The target is an SCP2 domain-containing protein from Mycolicibacterium goodii, or possibly one domain of it, and the binder is a nanobody of 112 residues.

Target sequence: MLREQITALAGAANTRRVAGWTGAVAIVVGEHHWVTCVVGPSAVELSDRSITAPTTLRASSFAALHRWLIDGVDYTHLVASGEFTVLGVYFDVLLLSKVLGLRPDRKASVSR

Starting nanobody: EVQLVESGGGLVQAGGSLRLSCVASGIIVELSVLAWYRQPPGNERDWVATIPGDRTYYADSVKGRFTVSRDNAKNTLYLQMNSLEPEDTATYYCWDVFEEIWGQGTLVTVSS

Here is the predicted structure of the unmutated complex.
């Protein structure tokens, strides 16, 4: 389940990977708000409410979110394919991906 | 190959100022997220400042005294350090959030 997966990723998040960055990214599917990720100094919190965020990640479908959150497809490939659109500050989605562990550490990367 | 080279460190009296530089190669600093860290003698590296895009983030201990910036034409990250205190004595490093590459560092010594 996508909701369970992003909750687990937020619970395991390592905010030290983003060097003191804090922010918020709203994730939208089609025209509907799905979840907002709020990155604080030591934790990532999820809000089901549409909270004002400087950046929105728009997924074309829940299938696109599945490819990102479950299949581990890097979000930049989903942007290139048109499955994701970033509205606002594009660095925030990159940093969110890093803090959620959806962009592996260079030293921790393992060939499968 | 990504390389980060820090310079501008030296000996300065308390209350003085220094500007550190980090020249990058193998990446485009405008398209990356770079940070400054410092390692006081005998201590761990501490986060100092980060500049994703046009936004800046600072450790509480340096807010109001230090300014992080970049020059995209020179592919260089800067740290302007004002009102220096002996507690600012450290080796200063730049770090790339995504490549996870450190520079070799530049020593700043603040005398009382």
């Amino acid at each position: 389940m996508l909701r369970e997966q992003i909750t687990a990723l937020a619970g395991a998040a390592n905010t030290r990977r983003v060097a003191g960055w804090t922010g918020a990214v709203a994730i939208v599917v089609g025209e509907h708000h799905w979840v907002t990720c709020v990155v604080g100094p030591s934790a990532v919190e999820l809000s089901d409410r549409s909270i004002t965020a400087p950046t929105t990640l728009r997924a074309s479908s829940f299938a696109a979110l599945h490819r990102w959150l479950i299949d581990g497809v890097d979000y930049t490939h989903l942007v290139a394919s048109g499955e994701f659109t970033v509205l606002g500050v594009y660095f925030d989605v990159l940093l969110l991906s890093k803090v959620l562990g959806l962009r592996p550490d260079r030293k921790a990367s393992v060939s499968r | 190959e990504v390389q980060l080279v820090e310079s501008g460190g030296g000996l300065v009296q308390a209350g003085g100022s220094l500007r550190l530089s980090c020249v990058a190669s193998g990446i485009i600093v405008e398209l990356s997220v770079l940070a400054w860290y410092r390692q006081p003698p005998g201590n761990e590296r501490d986060w100092v400042a980060t500049i994703p895009g046009d936004r800046t983030y600072y450790a509480d201990s340096v807010k109001g005294r230090f300014t992080v910036s970049r020059d995209n034409a020179k592919n260089t990250l800067y740290l302007q350090m004002n009102s220096l205190e002996p507690e600012d004595t450290a080796t200063y490093y730049c770090w790339d959030v995504f490549e996870e590459i450190w520079g070799q560092g530049t020593l700043v010594t603040v005398s009382s």

The site on the target combines helical residues (R16 to V18, F91, D92, L94, L95 and K98) with loop residues (A19 to T22, V89, R106 and S109 to S111). Numbering runs sequentially along each chain and follows no antibody scheme. All structures and outcomes here are model predictions, and none comes from an experiment. Each variant makes one swap in the running best, initially the starting nanobody, and is compared with it.

## Y57W in CDR2

The binder's Y57 lies against the target's W21 and T22 and hydrogen-bonds to the T22 backbone. What happens when Y57W enlarges the ring? Predicted affinity decreases sharply, and the model cannot place the binder reliably. The double ring may be too bulky for this loop.

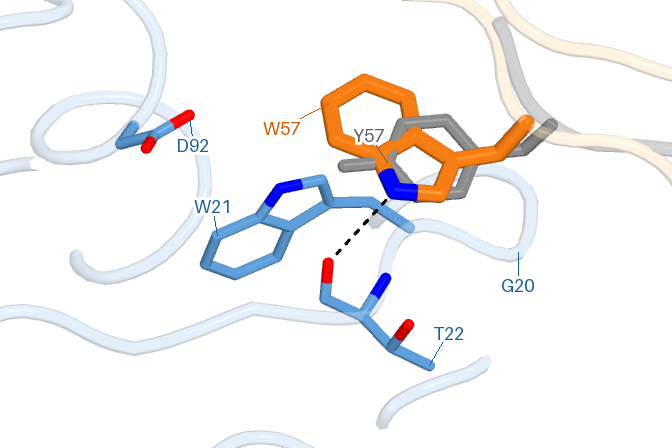
Y57W near the target's G20, W21, T22 and D92, with the old side chain gray, the new one orange and target residues blue. In every panel, a dashed line is a polar contact in that particular model; only those that persist from model to model count as bonds in the text.

## L31P in CDR1

The binder's L31 only grazes the target's F91. How does L31P fare at such a light contact? It is predicted to be strongly deleterious, leaving no dependable binding pose. Proline restricts the backbone and lacks an amide hydrogen, so it may distort CDR1.

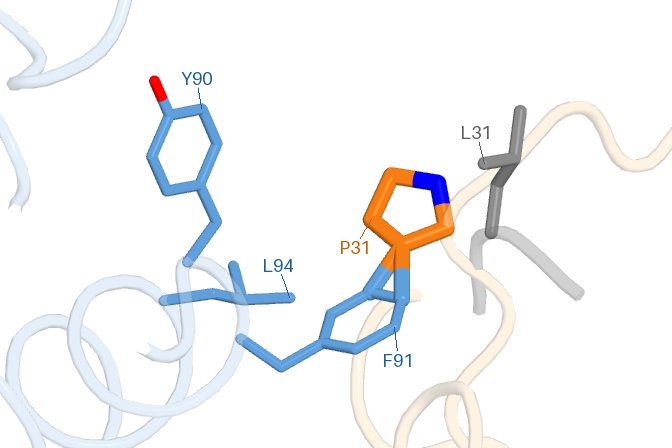
L31P beside the target's Y90, F91 and L94.

## L31M in CDR1

Does L31M, a flexible hydrophobic replacement for the leucine grazing F91, make a difference? It is predicted to be neutral, and L31 stays. Methionine brushes F91 just as lightly, which suggests that proline's trouble lies in the backbone.

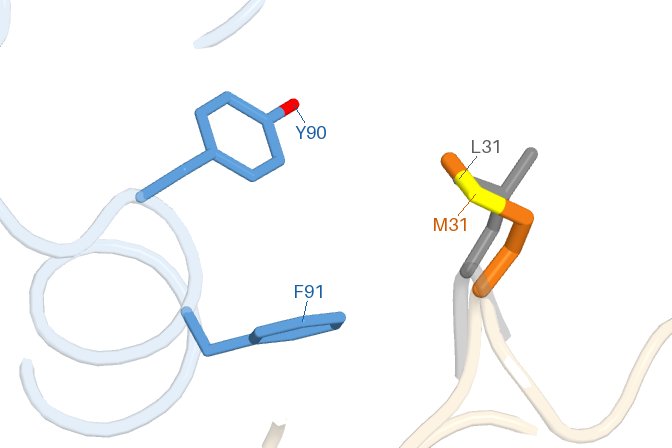
L31M beside the target's Y90 and F91.

## Y57Q in CDR2

Y57 offers the target's W21 and T22 both a ring and a hydrogen bond. What comes of Y57Q, which is polar but has no ring? The variant ranks far lower, with no trustworthy pose. Hydrogen-bonding ability alone apparently cannot replace a flat aromatic surface.

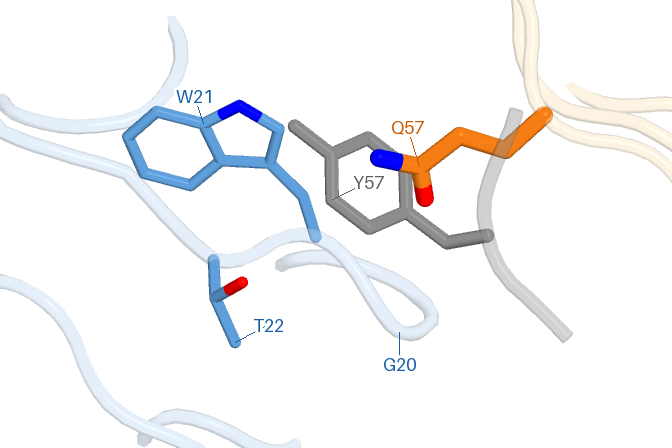
Y57Q near the target's G20, W21 and T22.

## W95F in CDR3

The binder's W95 rests against the target's A19. What does the smaller ring of W95F do? The ranking is essentially unchanged, and W95 stays. Phenylalanine makes no lasting contact with the target, perhaps at little cost because the binder's Y37, W47 and T50 also surround A19.

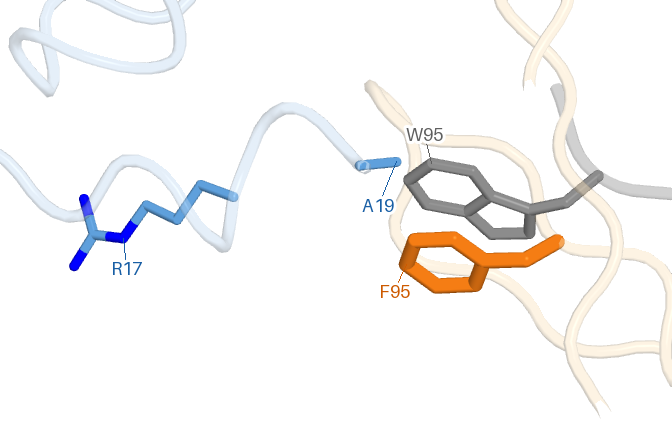
W95F with the target's R17 and A19.

## E30F in CDR1

The binder's E30 makes only glancing contact with the target's F91. How does E30F, trading a charge for a ring, compare? The predicted effect is negligible, so E30 remains. The ring merely skims Y90 and F91, probably burying too little surface to matter.

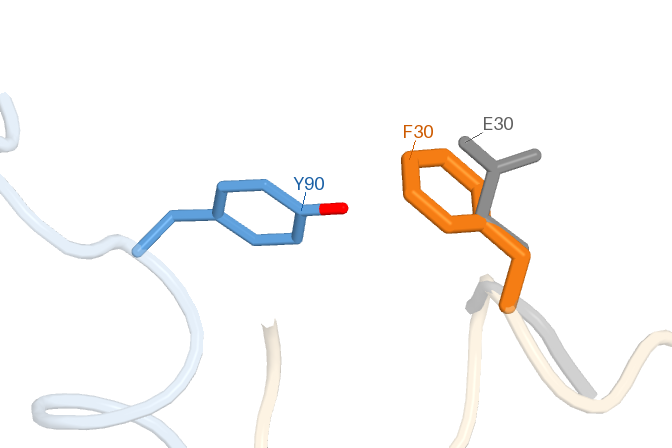
E30F next to the target's Y90.

## V33A in CDR1

The binder's V33 sits against the target's hydrophobic F91 and L95. What follows when V33A trims it? Predicted affinity is about the same, and V33 stays. Alanine hardly reaches either residue. Elsewhere, the binder's F98 gains contact with R106 while Y57 stops leaning on T22, so small adjustments may offset one another.

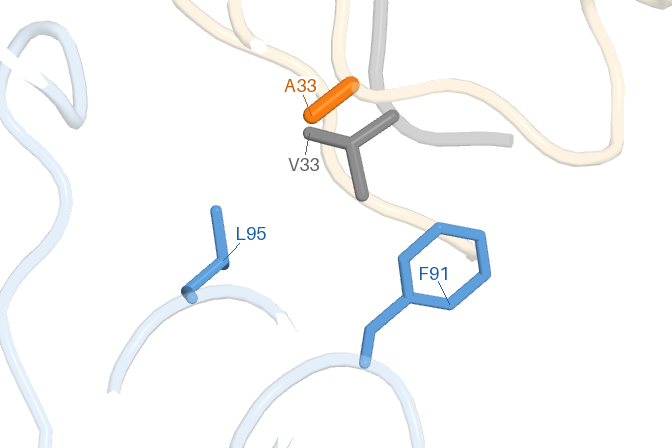
V33A facing the target's F91 and L95.

## F98M in CDR3

The binder's F98 contacts the target's L94 and R103. How does F98M, replacing a rigid ring with a flexible chain, turn out? It is expected to help, and the variant becomes the running best. Methionine keeps L94 and meets the target's K98 in place of R103, while the binder's P52 gains contact with F91. A pliable side chain may let the binder settle more closely against this helix.

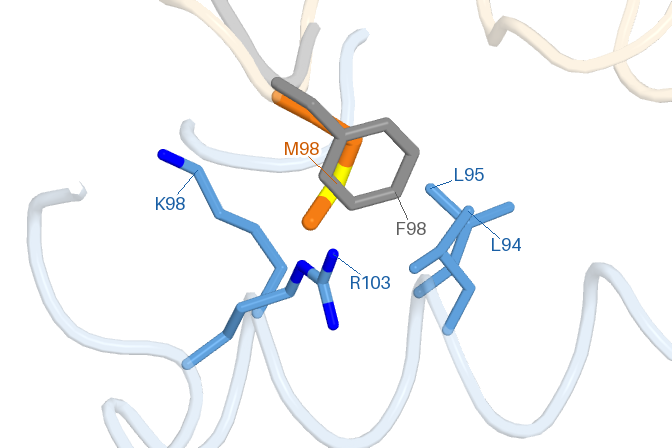
F98M among the target's L94, L95, K98 and R103.

## E100Y in CDR3

The binder's E100 lies along the target's K98 and forms a salt bridge with it. What does E100Y, aromatic and uncharged, bring? The predicted effect is strongly negative, and the binder's placement becomes uncertain. Losing the charge pair is a likely cause, though added bulk could contribute.

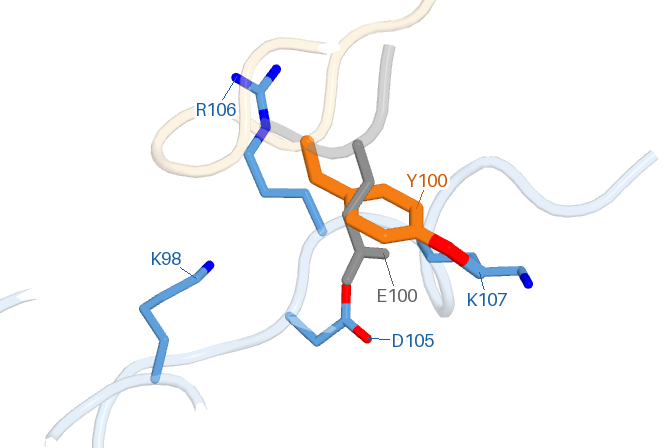
E100Y near the target's K98, D105, R106 and K107.

## V33Y in CDR1

V33 meets the target's F91 and L95 with a compact side chain. How does the much larger ring of V33Y do there? It is expected to hurt badly, and no reliable complex emerges. Since alanine is tolerated, crowding or burial of the hydroxyl seems more likely than a need for valine itself.

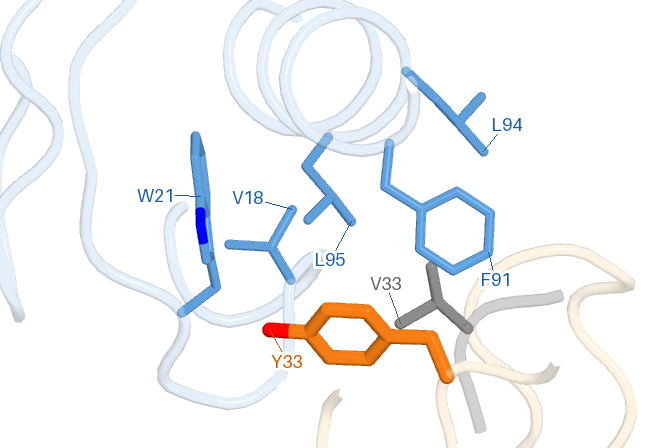
V33Y among the target's V18, W21, F91, L94 and L95.

## E99M in CDR3

The binder's E99 forms a salt bridge with the target's R106 in the starting design, but has no persistent partner in the running best. What does E99M change? Predicted affinity increases, and the swap joins F98M in the running best. Methionine lies against R106 and V110, and the binder's Y57 gains a hydrogen bond to W21. An idle charge seems to have given way to useful nonpolar contact.

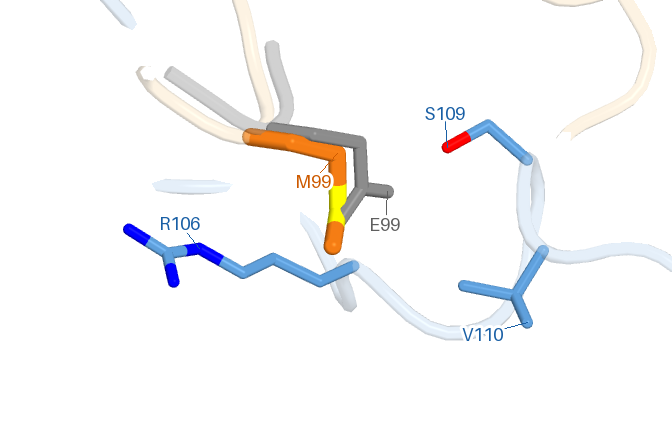
E99M with the target's R106, S109 and V110.

## I28L in CDR1

The binder's I28 touches the target's S111, and its backbone hydrogen-bonds to that of S109. Does moving the side chain's branch with I28L matter? The swap is predicted to be neutral, and I28 stays. Leucine keeps both interactions, as might be expected of a similar residue, although the bond between Y57 and W21 disappears.

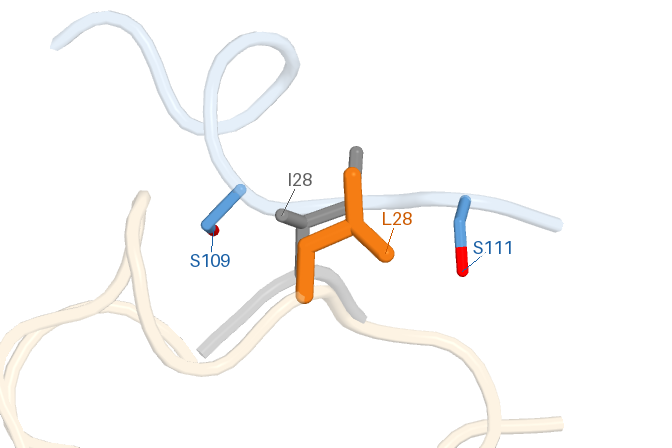
I28L beside the target's S109 and S111.

## Y57F in CDR2

In the running best, Y57 rests on the target's W21 and hydrogen-bonds to both W21 and the T22 backbone. What happens when Y57F removes the hydroxyl? The swap is predicted to be beneficial and is carried forward with F98M and E99M. Phenylalanine lies against W21 and T22 without those bonds. The ring's fit probably matters most, and the hydroxyl may not repay the cost of shedding water.

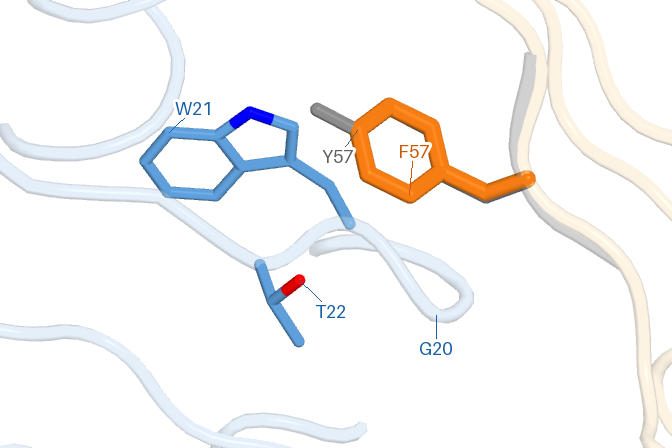
Y57F against the target's G20, W21 and T22.

## S32Q in CDR1

The binder's S32 hydrogen-bonds to the target's S109. How does S32Q, a longer polar residue, compare? The variant ranks lower. Glutamine gives up that bond and only brushes F91, while the binder's I28 and L31 also lose their contacts with S109. The short serine seems to help hold the target's tail against CDR1.

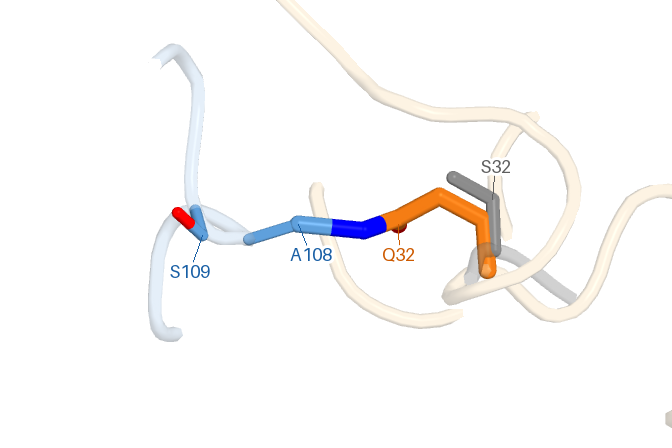
S32Q near the target's A108 and S109.

## E100S in CDR3

E100 still forms its salt bridge with the target's K98. What is the effect of the small, polar replacement in E100S? Predicted affinity decreases steeply, and the model finds no convincing pose. With both a large and a small uncharged residue faring poorly, the lost charge pair is the simplest explanation.

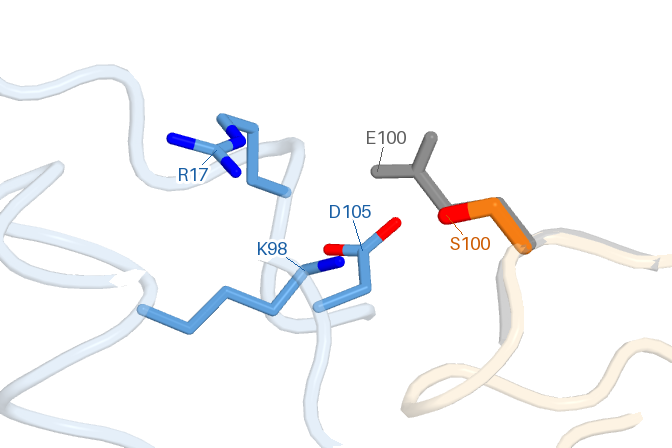
E100S, laid onto the earlier design's pose, with the target's R17, K98 and D105.

## G26V in CDR1

The binder's G26 shares a backbone hydrogen bond with the target's S111. What does adding a side chain through G26V do? It is expected to hurt. Valine has no stable contact with the target, and the binder's I28 and L31 lose their hold on S109. Glycine may allow a backbone shape or close approach that a branched residue cannot.

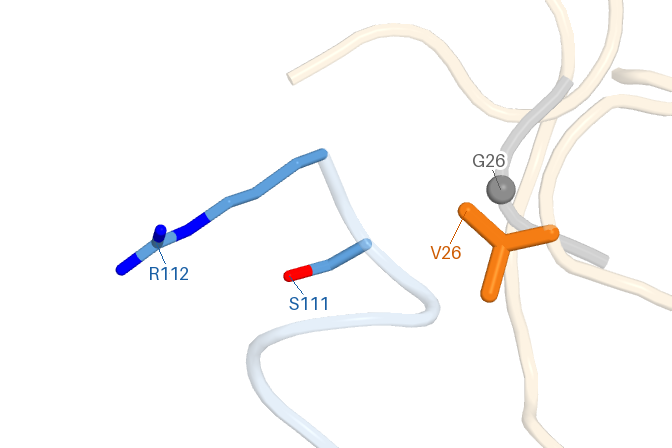
G26V beside the target's S111 and R112.

## F57S in CDR2

The binder's F57 covers the target's W21 and T22. How does F57S, small and hydroxyl-bearing, fare? It is predicted to be severely deleterious, with no credible pose. Serine presumably leaves most of that surface uncovered.

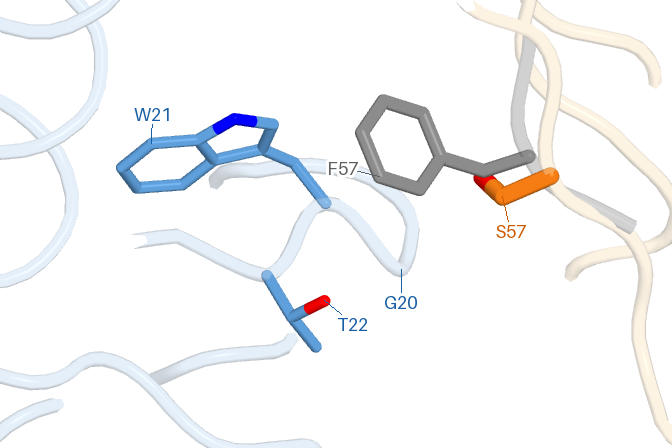
F57S near the target's G20, W21 and T22.

## V33F in CDR1

V33 still nestles against the target's F91 and L95. What about V33F, which supplies a wholly nonpolar ring? The variant ranks much lower and cannot be docked with any certainty. Phenylalanine has no hydroxyl yet shares tyrosine's fate, which points to size as the problem.

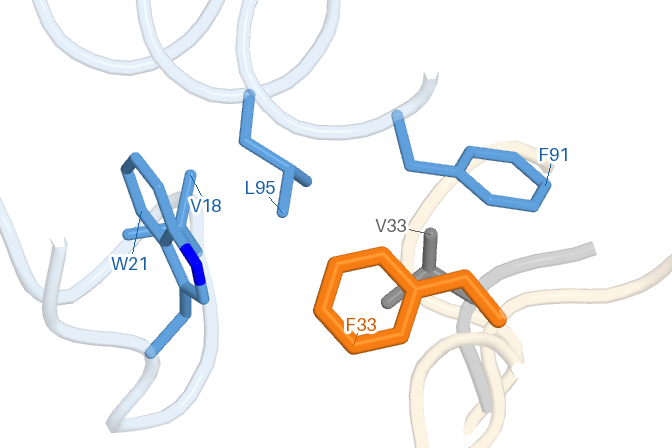
V33F among the target's V18, W21, F91 and L95.

## F57V in CDR2

F57 meets the target's W21 and T22 with a flat hydrophobic face. How does F57V, hydrophobic but short and branched, compare? The predicted effect is strongly negative, and the pose is again unresolved. Hydrophobicity alone seems insufficient: of the residues tried here, only those with a single aromatic ring support a well-defined complex.

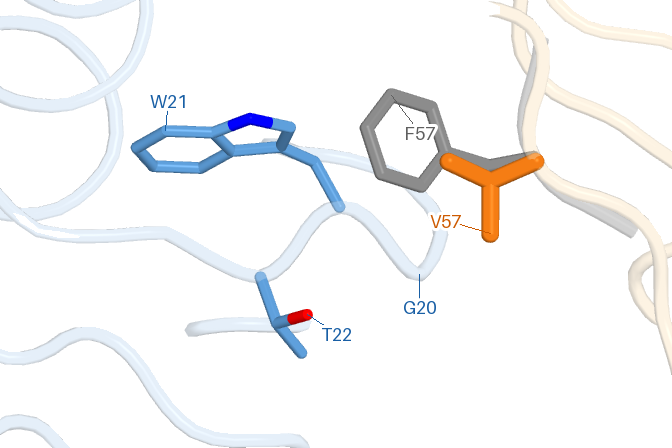
F57V near the target's G20, W21 and T22.

## The resulting design

The best design overall carries Y57F, F98M and E99M. It ranks far higher than the starting nanobody, and its interface is predicted with confidence.

Final sequence: EVQLVESGGGLVQAGGSLRLSCVASGIIVELSVLAWYRQPPGNERDWVATIPGDRTFYADSVKGRFTVSRDNAKNTLYLQMNSLEPEDTATYYCWDVMMEIWGQGTLVTVSS

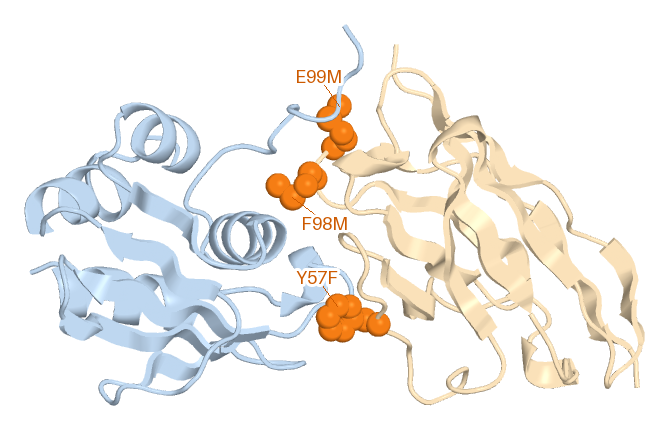
The whole final complex, with the target pale blue, the binder pale orange and side chains that differ from the start as orange spheres.

## What this target wants

At the target's A19 to T22 loop, the predictions favor a single aromatic ring at binder position 57, preferably phenylalanine. The binder's Y37, W47 and T50 enclose A19, with W47 and T50 bonding to its backbone, though these three are untested.

Along the target helix from F91 to K98, they favor a small residue at binder position 33, methionine at 98 and glutamate at 100 to pair with the target's K98. The binder's P52, R55 and V97, also untested, add contact with F91 and L95, a salt bridge to D92 and a backbone bond to K98, respectively. Methionine is preferred to glutamate at 99, although its contacts with R106 and V110 do not persist in the final model, leaving the reason uncertain.

At the target's tail, the predictions favor keeping the binder's G26 and S32, along with the backbone bond from position 28 to S109. Modest swaps at 28, 31 and 95 change little, as does phenylalanine at 30. They argue against valine at 26, proline at 31, glutamine at 32, aromatic rings at 33, tryptophan or nonaromatic residues at 57, and loss of the negative charge at 100.